The starting design was an antibody Fv modelled against the bacterial nucleoid-associated protein IVW54_07035, with its heavy chain on a helical surface and its light chain against neighbouring strands.

Target sequence: MSDDLESGRPNFDIGSLLKQAQELQGKLKQMQEQAGDKVVESSSGGGMVRATVDGLMRVRKIEIDPALLAANDKAMLEDMVVAAINDGLRRAQEIVGSEINQINPFAMLKNPGE

Starting design: VH: QVQLVQSGAEVKKPGSSVKVSCKASGGTSKYEVFSWVRQAPGQGLEWMGSILAVINKGNYAQKFQGRVTITADESTSTAYMELSSLRSEDTAVYYCAREEESPLDHWGQGTLVTVSS VL: DIQMTQSPSSVSASVGDRVTITCRASQGNSYRLNWYQQKPGKAPKLLIYAASSLQSGVPSRFSGSGSGTDFTLTISSLQPEDFATYYCQQAGIYSTFGQGTKVEIK

Here is the predicted structure of the unmutated complex.
Amino acid sequence: MSDDLESGRPNFDIGSLLKQAQELQGKLKQMQEQAGDKVVESSSGGGMVRATVDGLMRVRKIEIDPALLAANDKAMLEDMVVAAINDGLRRAQEIVGSEINQINPFAMLKNPGE
Amino acid sequence: QVQLVQSGAEVKKPGSSVKVSCKASGGTSKYEVFSWVRQAPGQGLEWMGSILAVINKGNYAQKFQGRVTITADESTSTAYMELSSLRSEDTAVYYCAREEESPLDHWGQGTLVTVSS
Amino acid sequence: DIQMTQSPSSVSASVGDRVTITCRASQGNSYRLNWYQQKPGKAPKLLIYAASSLQSGVPSRFSGSGSGTDFTLTISSLQPEDFATYYCQQAGIYSTFGQGTKVEIK
């Protein structure tokens, strides 16, 4: 009697869940690899300091206008470099965060046989 | 909140110069950047130049190089734009704008400069 | 100098329409593209900065996208207060505005 009925529980395919988990892992890996290709430019002091930052939160380049160096003000230069970098990091985080928020990992955990 | 107040309208003759002021108040930015943008009647926006006030160093659009001088007085939070050798096509509204938290997020009311013979 | 070309130069639209304005830069790799709205007799107002970042206080029906040389401003559902002229701006050490796009009532 009970052997003919699986007590009403759904047929749950562990192999399908493992495949869905592997697909999610693959998407996250692809996003990490693509994050390094996303770059933003930022600046401070009206363009006197420019920074290039990527989606892996790495500073790729700093460009400083010679007029800022000629001013011979170390503290100002350091402040502007910090400002340009922090702005670039914030922009890079916004880009990467926006792309991550578009992925719903739980949508990949659909019922088997769908 | 940053407020930008510009000097009043001016009428100039061809060949003369004009100097427009822009005073900022209420800002919190440690290193002030002012930009000057003009708009001829019925025309689009045209960037003229920008200045970093603390070092009084400006960058100018190539079109205006040699005719425009942008200066700033950090002690009064005031920027100036001087345009020389005026011609009738320089008739425009001249705006100052400032980067506080975002690019050109605050604008002055504009200063009409009319160049007529 | 970078040149900025907007298209279209004008668009006639009705309230509720989706409006798309494009901006093309003559040279690529600037992500410092900004969008401004200007109404007659008023100073310009910043809408979008860094291509896609919405300025504080700007309604969410405005959005920006693009990278490299091609950028887009979208108004998802046009409202009566959105009839204005829109400008893109490439901002760097030097700056350039597009020629503007006028959005008119049809």
């Amino acid at each position: 009697m009970s052997d003919d009925l699986e007590s009403g529980r759904p047929n749950f395919d562990i192999g399908s869940l493992l495949k869905q988990a592997q697909e999610l892992q693959g998407k996250l890996k692809q996003m990490q690899e693509q994050a390094g290709d996303k770059v933003v430019e930022s600046s401070s002091g009206g363009g006197m300091v420019r920074a290039t930052v990527d989606g892996l939160m790495r500073v790729r380049k700093i460009e400083i206008d010679p007029a800022l160096l000629a001013a011979n003000d170390k503290a100002m230069l350091e402040d502007m470099v910090v400002a340009a970098i922090n702005d670039g990091l914030r922009r890079a985080q916004e880009i990467v965060g926006s792309e991550i928020n578009q992925i719903n990992p739980f949508a990949m955990l659909k019922n088997p046989g769908e | 909140q940053v407020q930008l107040v510009q000097s009043g309208a001016e009428v100039k003759k061809p060949g003369s110069s004009v100097k427009v002021s822009c005073k900022a108040s209420g800002g919190t930015s440690k290193y002030e950047v002012f930009s000057w943008v003009r708009q001829a009647p019925g025309q689009g926006l045209e960037w003229m130049g920008s200045i970093l006030a603390v070092i009084n160093k400006g960058n100018y659009a190539q079109k205006f190089q040699g005719r425009v001088t942008i200066t700033a007085d950090e002690s009064t939070s005031t920027a100036y734009m001087e345009l020389s050798s005026l011609r009738s096509e320089d008739t425009a509204v001249y705006y100052c704008a400032r980067e506080e938290e975002s690019p050109l997020d605050h604008w002055g009311q504009g200063t009409l400069v009319t160049v007529s013979s | 100098d970078i040149q900025m070309t907007q298209s279209p130069s004008s668009v006639s639209a009705s309230v509720g329409d989706r409006v798309t304005i494009t901006c093309r830069a003559s040279q690529g790799n600037s992500y410092r593209l900004n969008w401004y709205q200007q109404k007659p007799g008023k100073a310009p107002k910043l809408l979008i900065y860094a291509a896609s970042s919405l300025q504080s206080g700007v309604p969410s029906r405005f959005s920006g996208s693009g990278s490299g040389t091609d950028f887009t401003l979208t108004i998802s559902s046009l409202q009566p207060e959105d009839f204005a002229t829109y400008y893109c701006q490439q901002a760097g050490i030097y700056s350039t505005f597009g020629q503007g796009t006028k959005v008119e009532i049809k």

Binder residues carry the prefix H: or L: and are numbered sequentially along each chain; target residues have no prefix. All structures and changes in binding described here are computational predictions, not experimental observations.

H:Tyr31 lay on Met76, Asp79 and Met80 and hydrogen-bonded to Asp79, which also formed a salt bridge with H:Lys30. From CDR-H2, H:Leu52, H:Val54, H:Ile55 and H:Lys57 covered a hydrophobic patch that included Met48, Ala67, Leu68, Ala71 and both helical methionines. H:Val33 rested on the loop at Gly45 and Gly46. Along the strands, L:Tyr31 met Val39 and Val40, L:Arg32 hydrogen-bonded to Ser43, and L:Ile93 leaned on Arg50.

Each design was built on the reference, the best so far, and its mutations were kept only if it came out ahead.

## Design 1: H:L52I, L:Y49W

Combining H:L52I with L:Y49W gave a poorer predicted binder. H:Leu52 had sat against Gly45, Met48 and Met80, while the framework residue L:Tyr49 had no stable contact. The variant could not be placed reliably. Isoleucine branches closer to the backbone than leucine and may have fitted less well, but the pair did not separate the two effects.

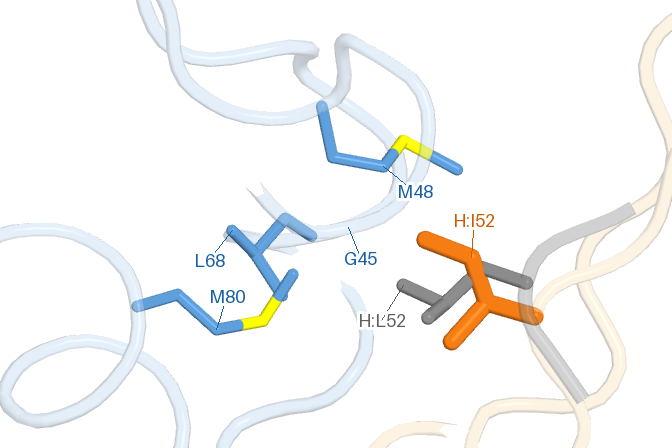
H:L52I near Gly45, Met48, Leu68 and Met80, with the old side chain gray, the new one orange and target residues blue. Only one of the repeated predictions is pictured each time, with dashes for its possible hydrogen bonds; some don't hold up in repeat predictions, and the text doesn't count them.

## Design 2: H:Y31N, H:L52W, L:Y49L

With H:Y31N, H:L52W and L:Y49L, predicted affinity was essentially unchanged. The Fv adopted a different pose. H:Asn31 gave up the tyrosine's helical contacts and hydrogen-bonded to Ser43 and the Ser44 backbone. H:Trp52 covered Gly45, Met76 and Met80, and L:Leu49 made no lasting contact. One set of interactions had apparently been traded for an equivalent one.

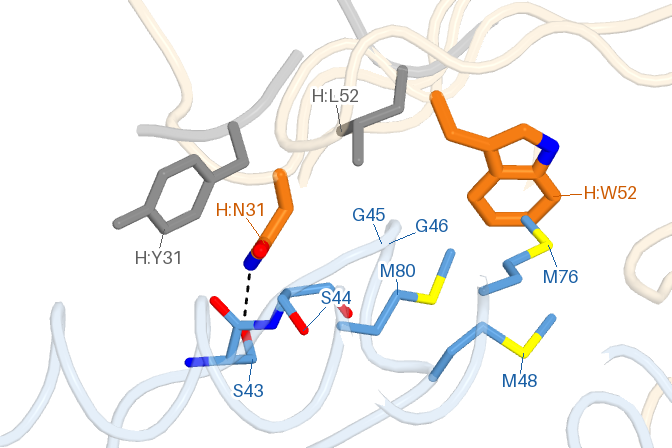
H:Y31N and H:L52W near Ser43, Ser44, Gly45, Met76 and Met80, with the old binder laid onto the new pose.

## Design 3: H:V33I, L:Y31K, L:Y49F

The design carrying H:V33I, L:Y31K and L:Y49F came out behind in the prediction. Its pose was uncertain, leaving only the old contacts to reason from. Isoleucine added bulk against Gly45 and Gly46, and lysine put a charge where a ring had met Val39 and Val40. Either could have been responsible.

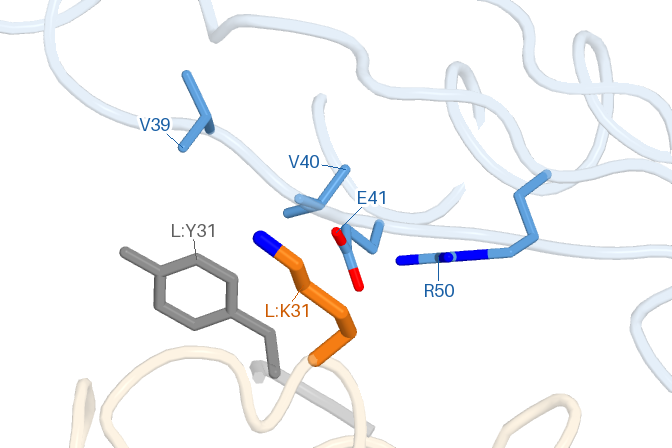
L:Y31K near Val39, Val40, Glu41 and Arg50, with the variant laid onto the earlier pose.

## Design 4: H:Y31L, H:L52H

The modelled interface deteriorated with H:Y31L and H:L52H. No dependable pose emerged. Leucine could not supply the tyrosine's hydrogen bond to Asp79, and histidine brought polarity next to Met48 and Met80, so both mutations plausibly weakened the hold on the hydrophobic patch.

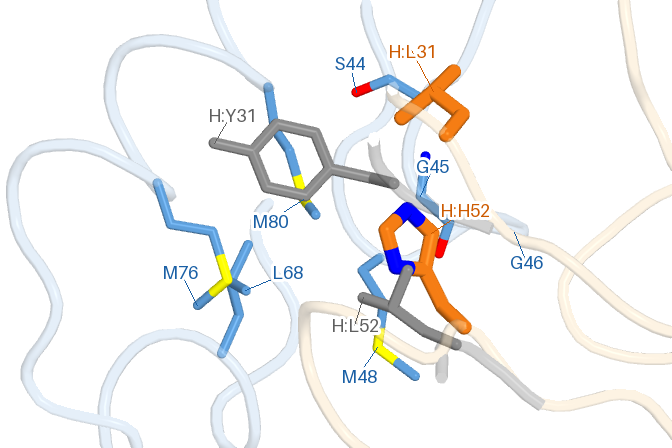
H:Y31L and H:L52H near Gly45, Met48, Met76 and Met80, with the variant laid onto the earlier pose.

## Design 5: L:G92N

L:G92N alone made a better predicted binder and became the reference. The glycine in CDR-L3 had made no consistent contact, whereas asparagine brushed Glu41, Gly46, Gly47 and Arg50. Its neighbour L:Ile93 lost its packing on Arg50. A small amide suits this polar surface, and replacing glycine may have steadied the loop, though such light contacts explained little by themselves.

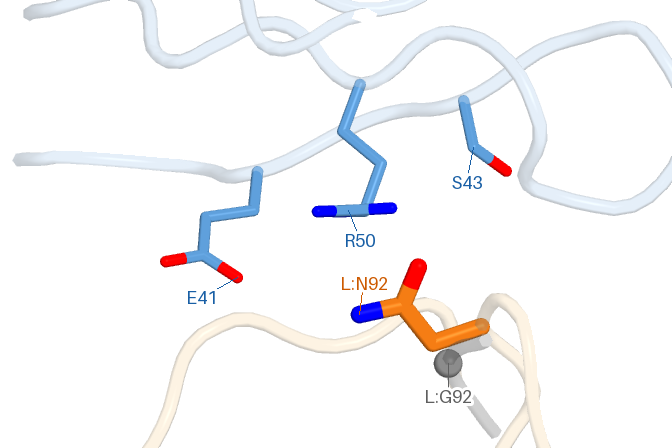
L:G92N beside Glu41, Ser43 and Arg50.

## Design 6: L:S30L

L:S30L left the prediction about level. Leucine only grazed Glu41, as serine had, while L:Ile93 shifted from Gly47 back to Arg50. The larger side chain seemed to find no hydrophobic surface to bury, and the mutation was not kept.

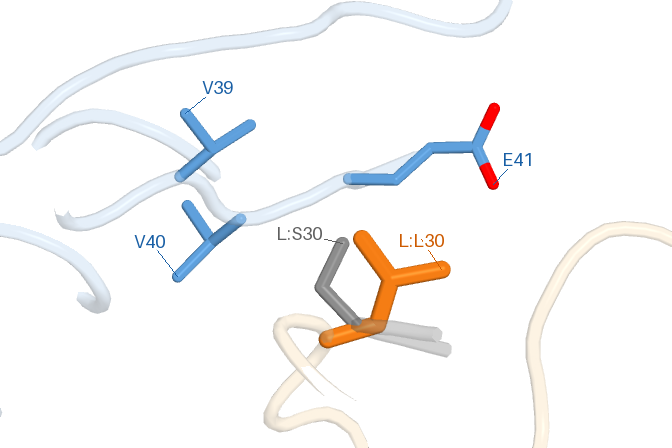
L:S30L beside Val39, Val40 and Glu41.

## Design 7: H:I55V, L:A50S

Together, H:I55V and L:A50S made no appreciable difference to predicted affinity. Valine retained Ala67, Leu68 and Met76 but no longer reached Ala71. L:Ser50 exchanged the alanine's packing on Arg91 for glancing contacts with Arg90, Arg91 and Glu94. A new salt bridge from H:Lys57 to Asp65 and a hydrogen bond from L:Asn92 to Glu41 may have offset the lost packing.

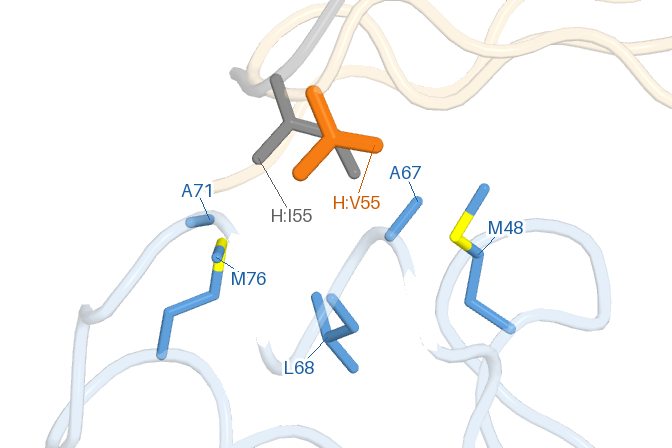
H:I55V among Met48, Ala67, Leu68, Ala71 and Met76.

## Design 8: H:I55T

Predicted affinity was lower with H:I55T, and the complex could not be modelled with confidence. Isoleucine had nestled among Ala67, Leu68, Ala71 and Met76. Threonine is close in shape to the valine tolerated in design 7, which suggested that the trouble was a hydroxyl in nonpolar surroundings.

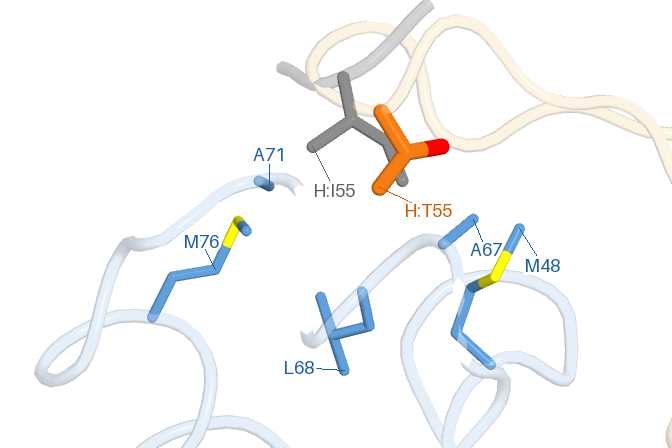
H:I55T among Met48, Ala67, Leu68, Ala71 and Met76.

## Design 9: H:I55Y, L:R32E

Pairing H:I55Y with L:R32E produced a much poorer predicted binder, with no trustworthy pose. Tyrosine may have been too large for the isoleucine's niche. L:Arg32 had only skimmed Glu41 and Ser43, but reversing its charge would put one carboxylate near another. The blame could not be divided.

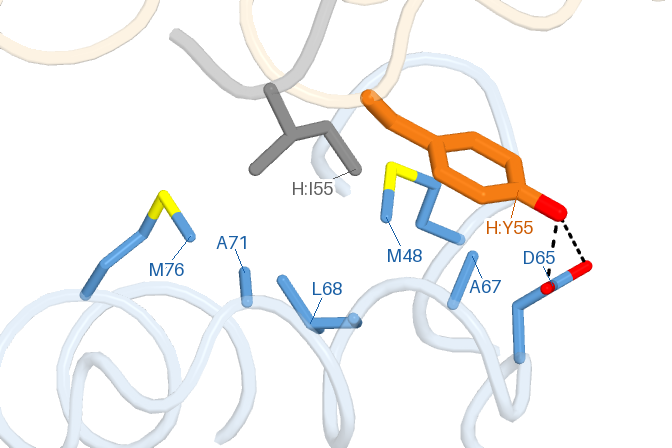
H:I55Y near Asp65, Ala67, Leu68, Ala71 and Met76.

## Design 10: H:Y31I, H:V33A, L:S53N

H:Y31I, H:V33A and L:S53N together fell far behind in the prediction, and the Fv found no convincing position. Isoleucine removed the ring and hydroxyl that had engaged Met76, Asp79 and Met80, and alanine offered less cover for the glycine loop. L:Ser53 had been only marginally near Arg90 and Glu94, so the heavy-chain mutations seemed the likelier cause.

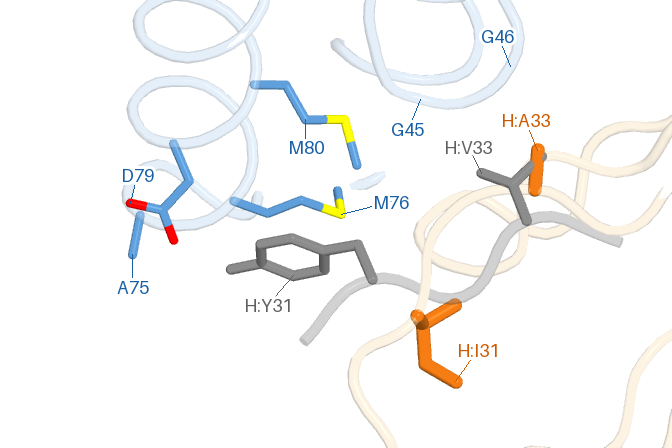
H:Y31I and H:V33A near Gly45, Gly46, Met76, Asp79 and Met80, with the variant laid onto the earlier pose.

## Design 11: H:V54F

With H:V54F alone, the modelled interface deteriorated sharply and the pose became unreliable. Valine had rested on Met76. Phenylalanine often packs well with methionine, so the likely problem was room for the ring, either against the helix or within CDR-H2.

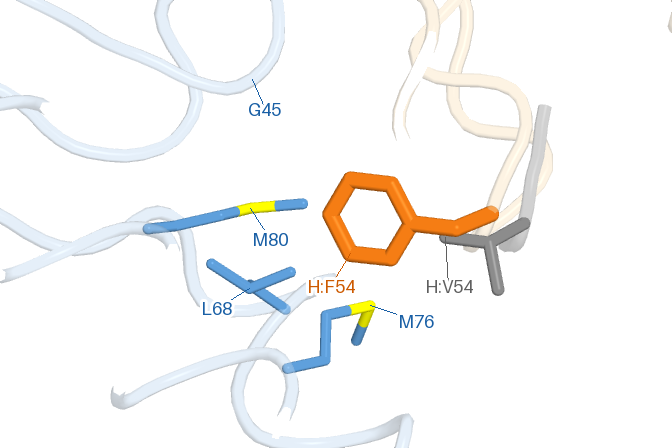
H:V54F near Gly45, Leu68, Met76 and Met80, with the variant laid onto the earlier pose.

## Design 12: H:Y31E, H:L52P, H:K57Y

Predicted affinity was far lower with H:Y31E, H:L52P and H:K57Y. No secure pose was obtained. Glutamate would face Asp79 with like charge, proline could distort the loop where leucine had met Gly45 and Met80, and tyrosine added a ring beside Met48 and Ala67. Any of these might have contributed.

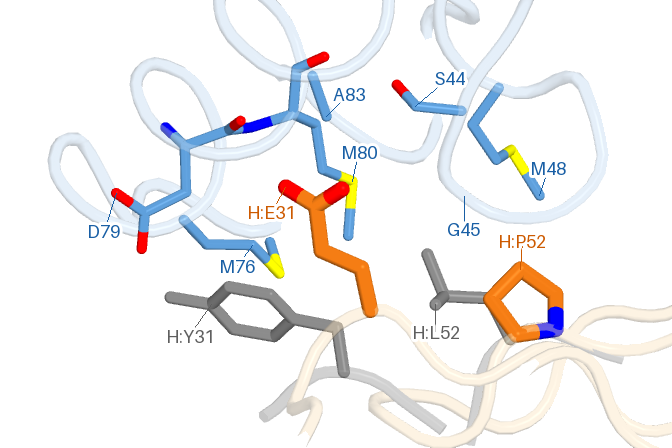
H:Y31E and H:L52P near Gly45, Met76, Asp79 and Met80, with the variant laid onto the earlier pose.

## Design 13: H:L52I

On its own, H:L52I gave a much poorer predicted binder that could not be docked with any certainty. Leucine had bridged Gly45 and Met80. Since its isomer has the same size and similar hydrophobicity, shape was the probable issue, perhaps the branch next to the backbone. This also made the mutation the main suspect in design 1.

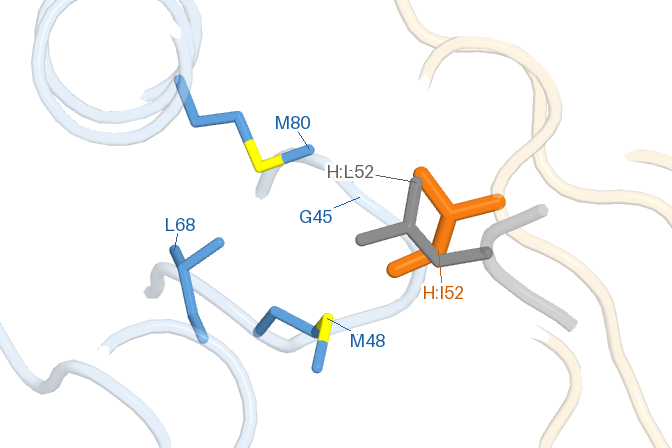
H:L52I near Gly45, Met48, Leu68 and Met80.

## Design 14: H:L52R, L:S52A

The combination of H:L52R and L:S52A came out far behind in the prediction, without a well-defined pose. L:Ser52 had not been engaging the target. The more plausible cause was the arginine, whose charge would be poorly accommodated between Gly45 and Met80.

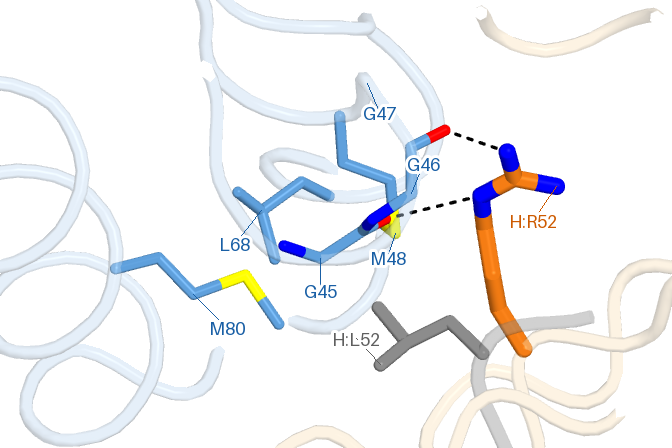
H:L52R near Gly45, Gly46, Gly47, Met48, Leu68 and Met80.

## Design 15: H:K57A, H:S102H, L:I93V

The modelled interface improved with H:K57A, H:S102H and L:I93V, and all three passed into the new reference. H:Ala57 kept only a light touch on Met48 and Ala67, and H:His102, like the serine before it, had no persistent partner. L:Val93 packed against Arg50 where isoleucine had met Gly47, and L:Tyr31 gained contact with Ile95. Shorter side chains may have let the Fv settle better, but no single mutation could be credited.

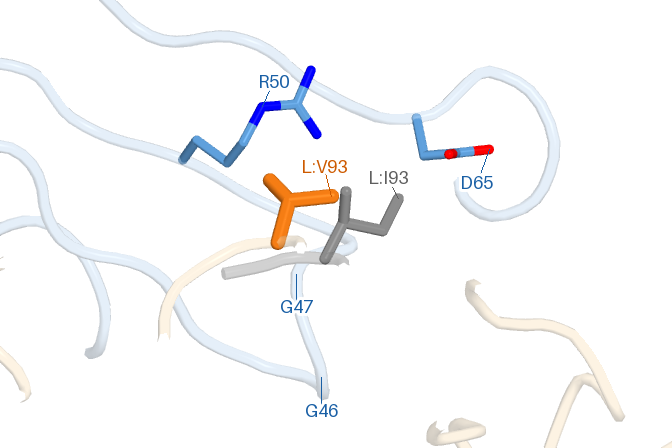
L:I93V beside Gly46, Gly47, Arg50 and Asp65.

## Design 16: H:P103A, L:Y31V

H:P103A with L:Y31V yielded a much better predicted binder, which became the reference. Neither new side chain held a steady contact, although L:Tyr31 had lain on Val40, Arg91 and Ile95.

The gains appeared elsewhere. H:His102 now hydrogen-bonded to Asp87 and the Ser43 backbone, and H:Ala57 packed on Met48, while the H:Lys30 salt bridge to Asp79 was lost. Removing the adjacent proline may have freed the histidine, and removing the tyrosine may have allowed a closer approach. The two effects were not tested separately.

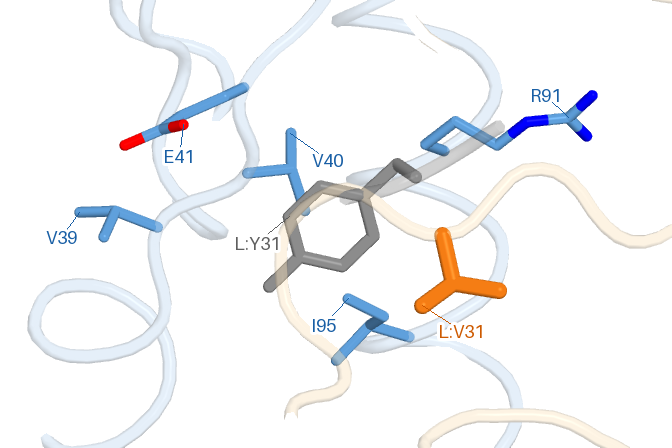
L:Y31V near Val39, Val40, Glu41, Arg91 and Ile95.

## Design 17: H:A57V, L:S30D, L:Y94A

Predicted affinity was lower after H:A57V, L:S30D and L:Y94A. Locally, much looked attractive. H:Val57 added Ala67 to its Met48 contact, and L:Asp30, replacing a serine that rested on Glu41, packed on Val40, formed a salt bridge with Arg91 and hydrogen-bonded to the Glu41 backbone.

However, L:Asn92 lost its hydrogen bonds to Ser43 and the Glu41 backbone, H:Ile55 lost Ala67, and the faint contact of L:Tyr94 with Arg50 disappeared. The new interactions seemed to displace more useful ones.

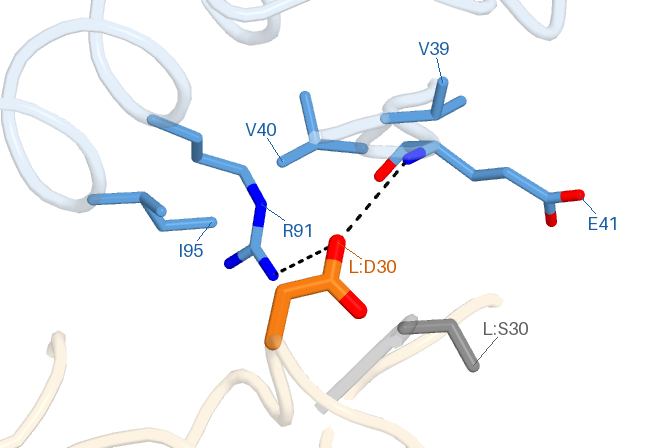
L:S30D near Val40, Glu41 and Arg91, with the old binder laid onto the new pose.

## Design 18: H:L52F, H:A57F, L:S30G

H:L52F, H:A57F and L:S30G together made a poorer predicted binder. H:Phe52 kept the leucine's partners and added Met76, while H:Phe57 extended beyond Met48 to Asp65 and Ala67. L:Gly30 traded packing on Glu41 for a backbone hydrogen bond to Arg91. Meanwhile H:Ile55 lost Leu68, so the rings may have crowded it out of its best position, although the glycine could also have contributed.

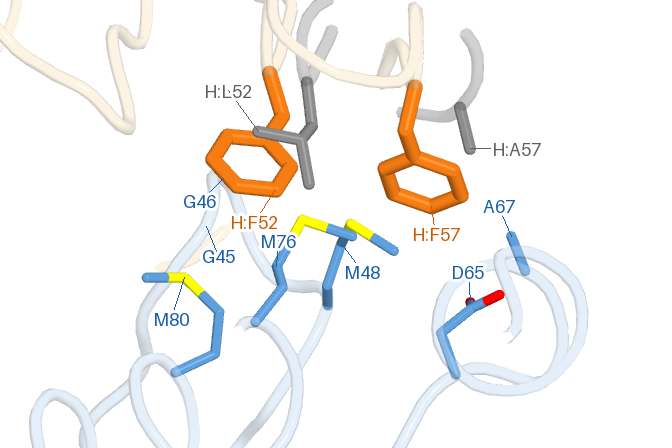
H:L52F and H:A57F near Gly45, Met48, Asp65, Ala67, Met76 and Met80.

## What the target favors

Design 16 was the best overall, carrying H:K57A, H:S102H, H:P103A, L:Y31V, L:G92N and L:I93V. It was a much better predicted binder than the start, though its interface was modelled with only moderate confidence.

Final design: VH: QVQLVQSGAEVKKPGSSVKVSCKASGGTSKYEVFSWVRQAPGQGLEWMGSILAVINAGNYAQKFQGRVTITADESTSTAYMELSSLRSEDTAVYYCAREEEHALDHWGQGTLVTVSS VL: DIQMTQSPSSVSASVGDRVTITCRASQGNSVRLNWYQQKPGKAPKLLIYAASSLQSGVPSRFSGSGSGTDFTLTISSLQPEDFATYYCQQANVYSTFGQGTKVEIK

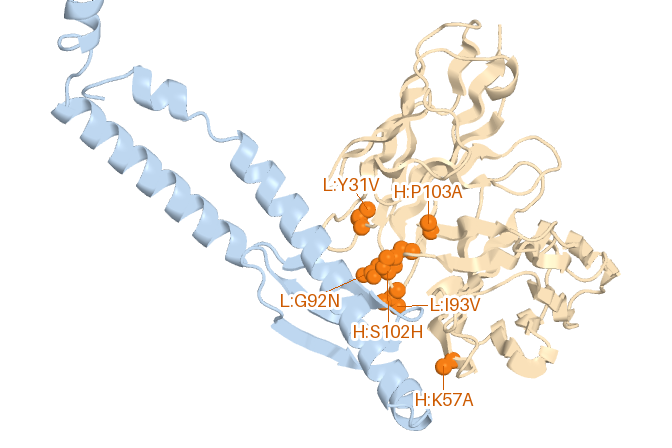
The whole final complex, with the target pale blue, the binder pale orange and side chains that differ from the start as orange spheres.

On the hydrophobic patch, the predictions favored the original, closely fitting side chains: H:Tyr31 across Met76 and Met80 with its bond to Asp79, H:Leu52 between Gly45, Met48 and Met80, and a branched aliphatic at H:55 around Leu68. H:Val33 covered the glycine loop, where H:Asn59 bonded to the Gly46 backbone.

Along the Glu41 to Ser43 strand, they favored hydrogen-bonding groups. L:Asn92, H:His102, L:Arg32 and the L:Asn29 backbone all engaged it, and the histidine and arginine also paired with Asp87, although the arginine lay close to the like-charged Arg91. Small side chains at H:57, H:103, L:31 and L:93 accompanied the gains, but only in combinations.

The clearest things to avoid, by these predictions, were isoleucine at H:52, a bulky ring at H:54 and a polar side chain at H:55, with charge at H:52 or an acid facing Asp79 also suspect. Extra contacts were not favored when they came at the cost of H:Ile55's packing or L:Asn92's hydrogen bonds.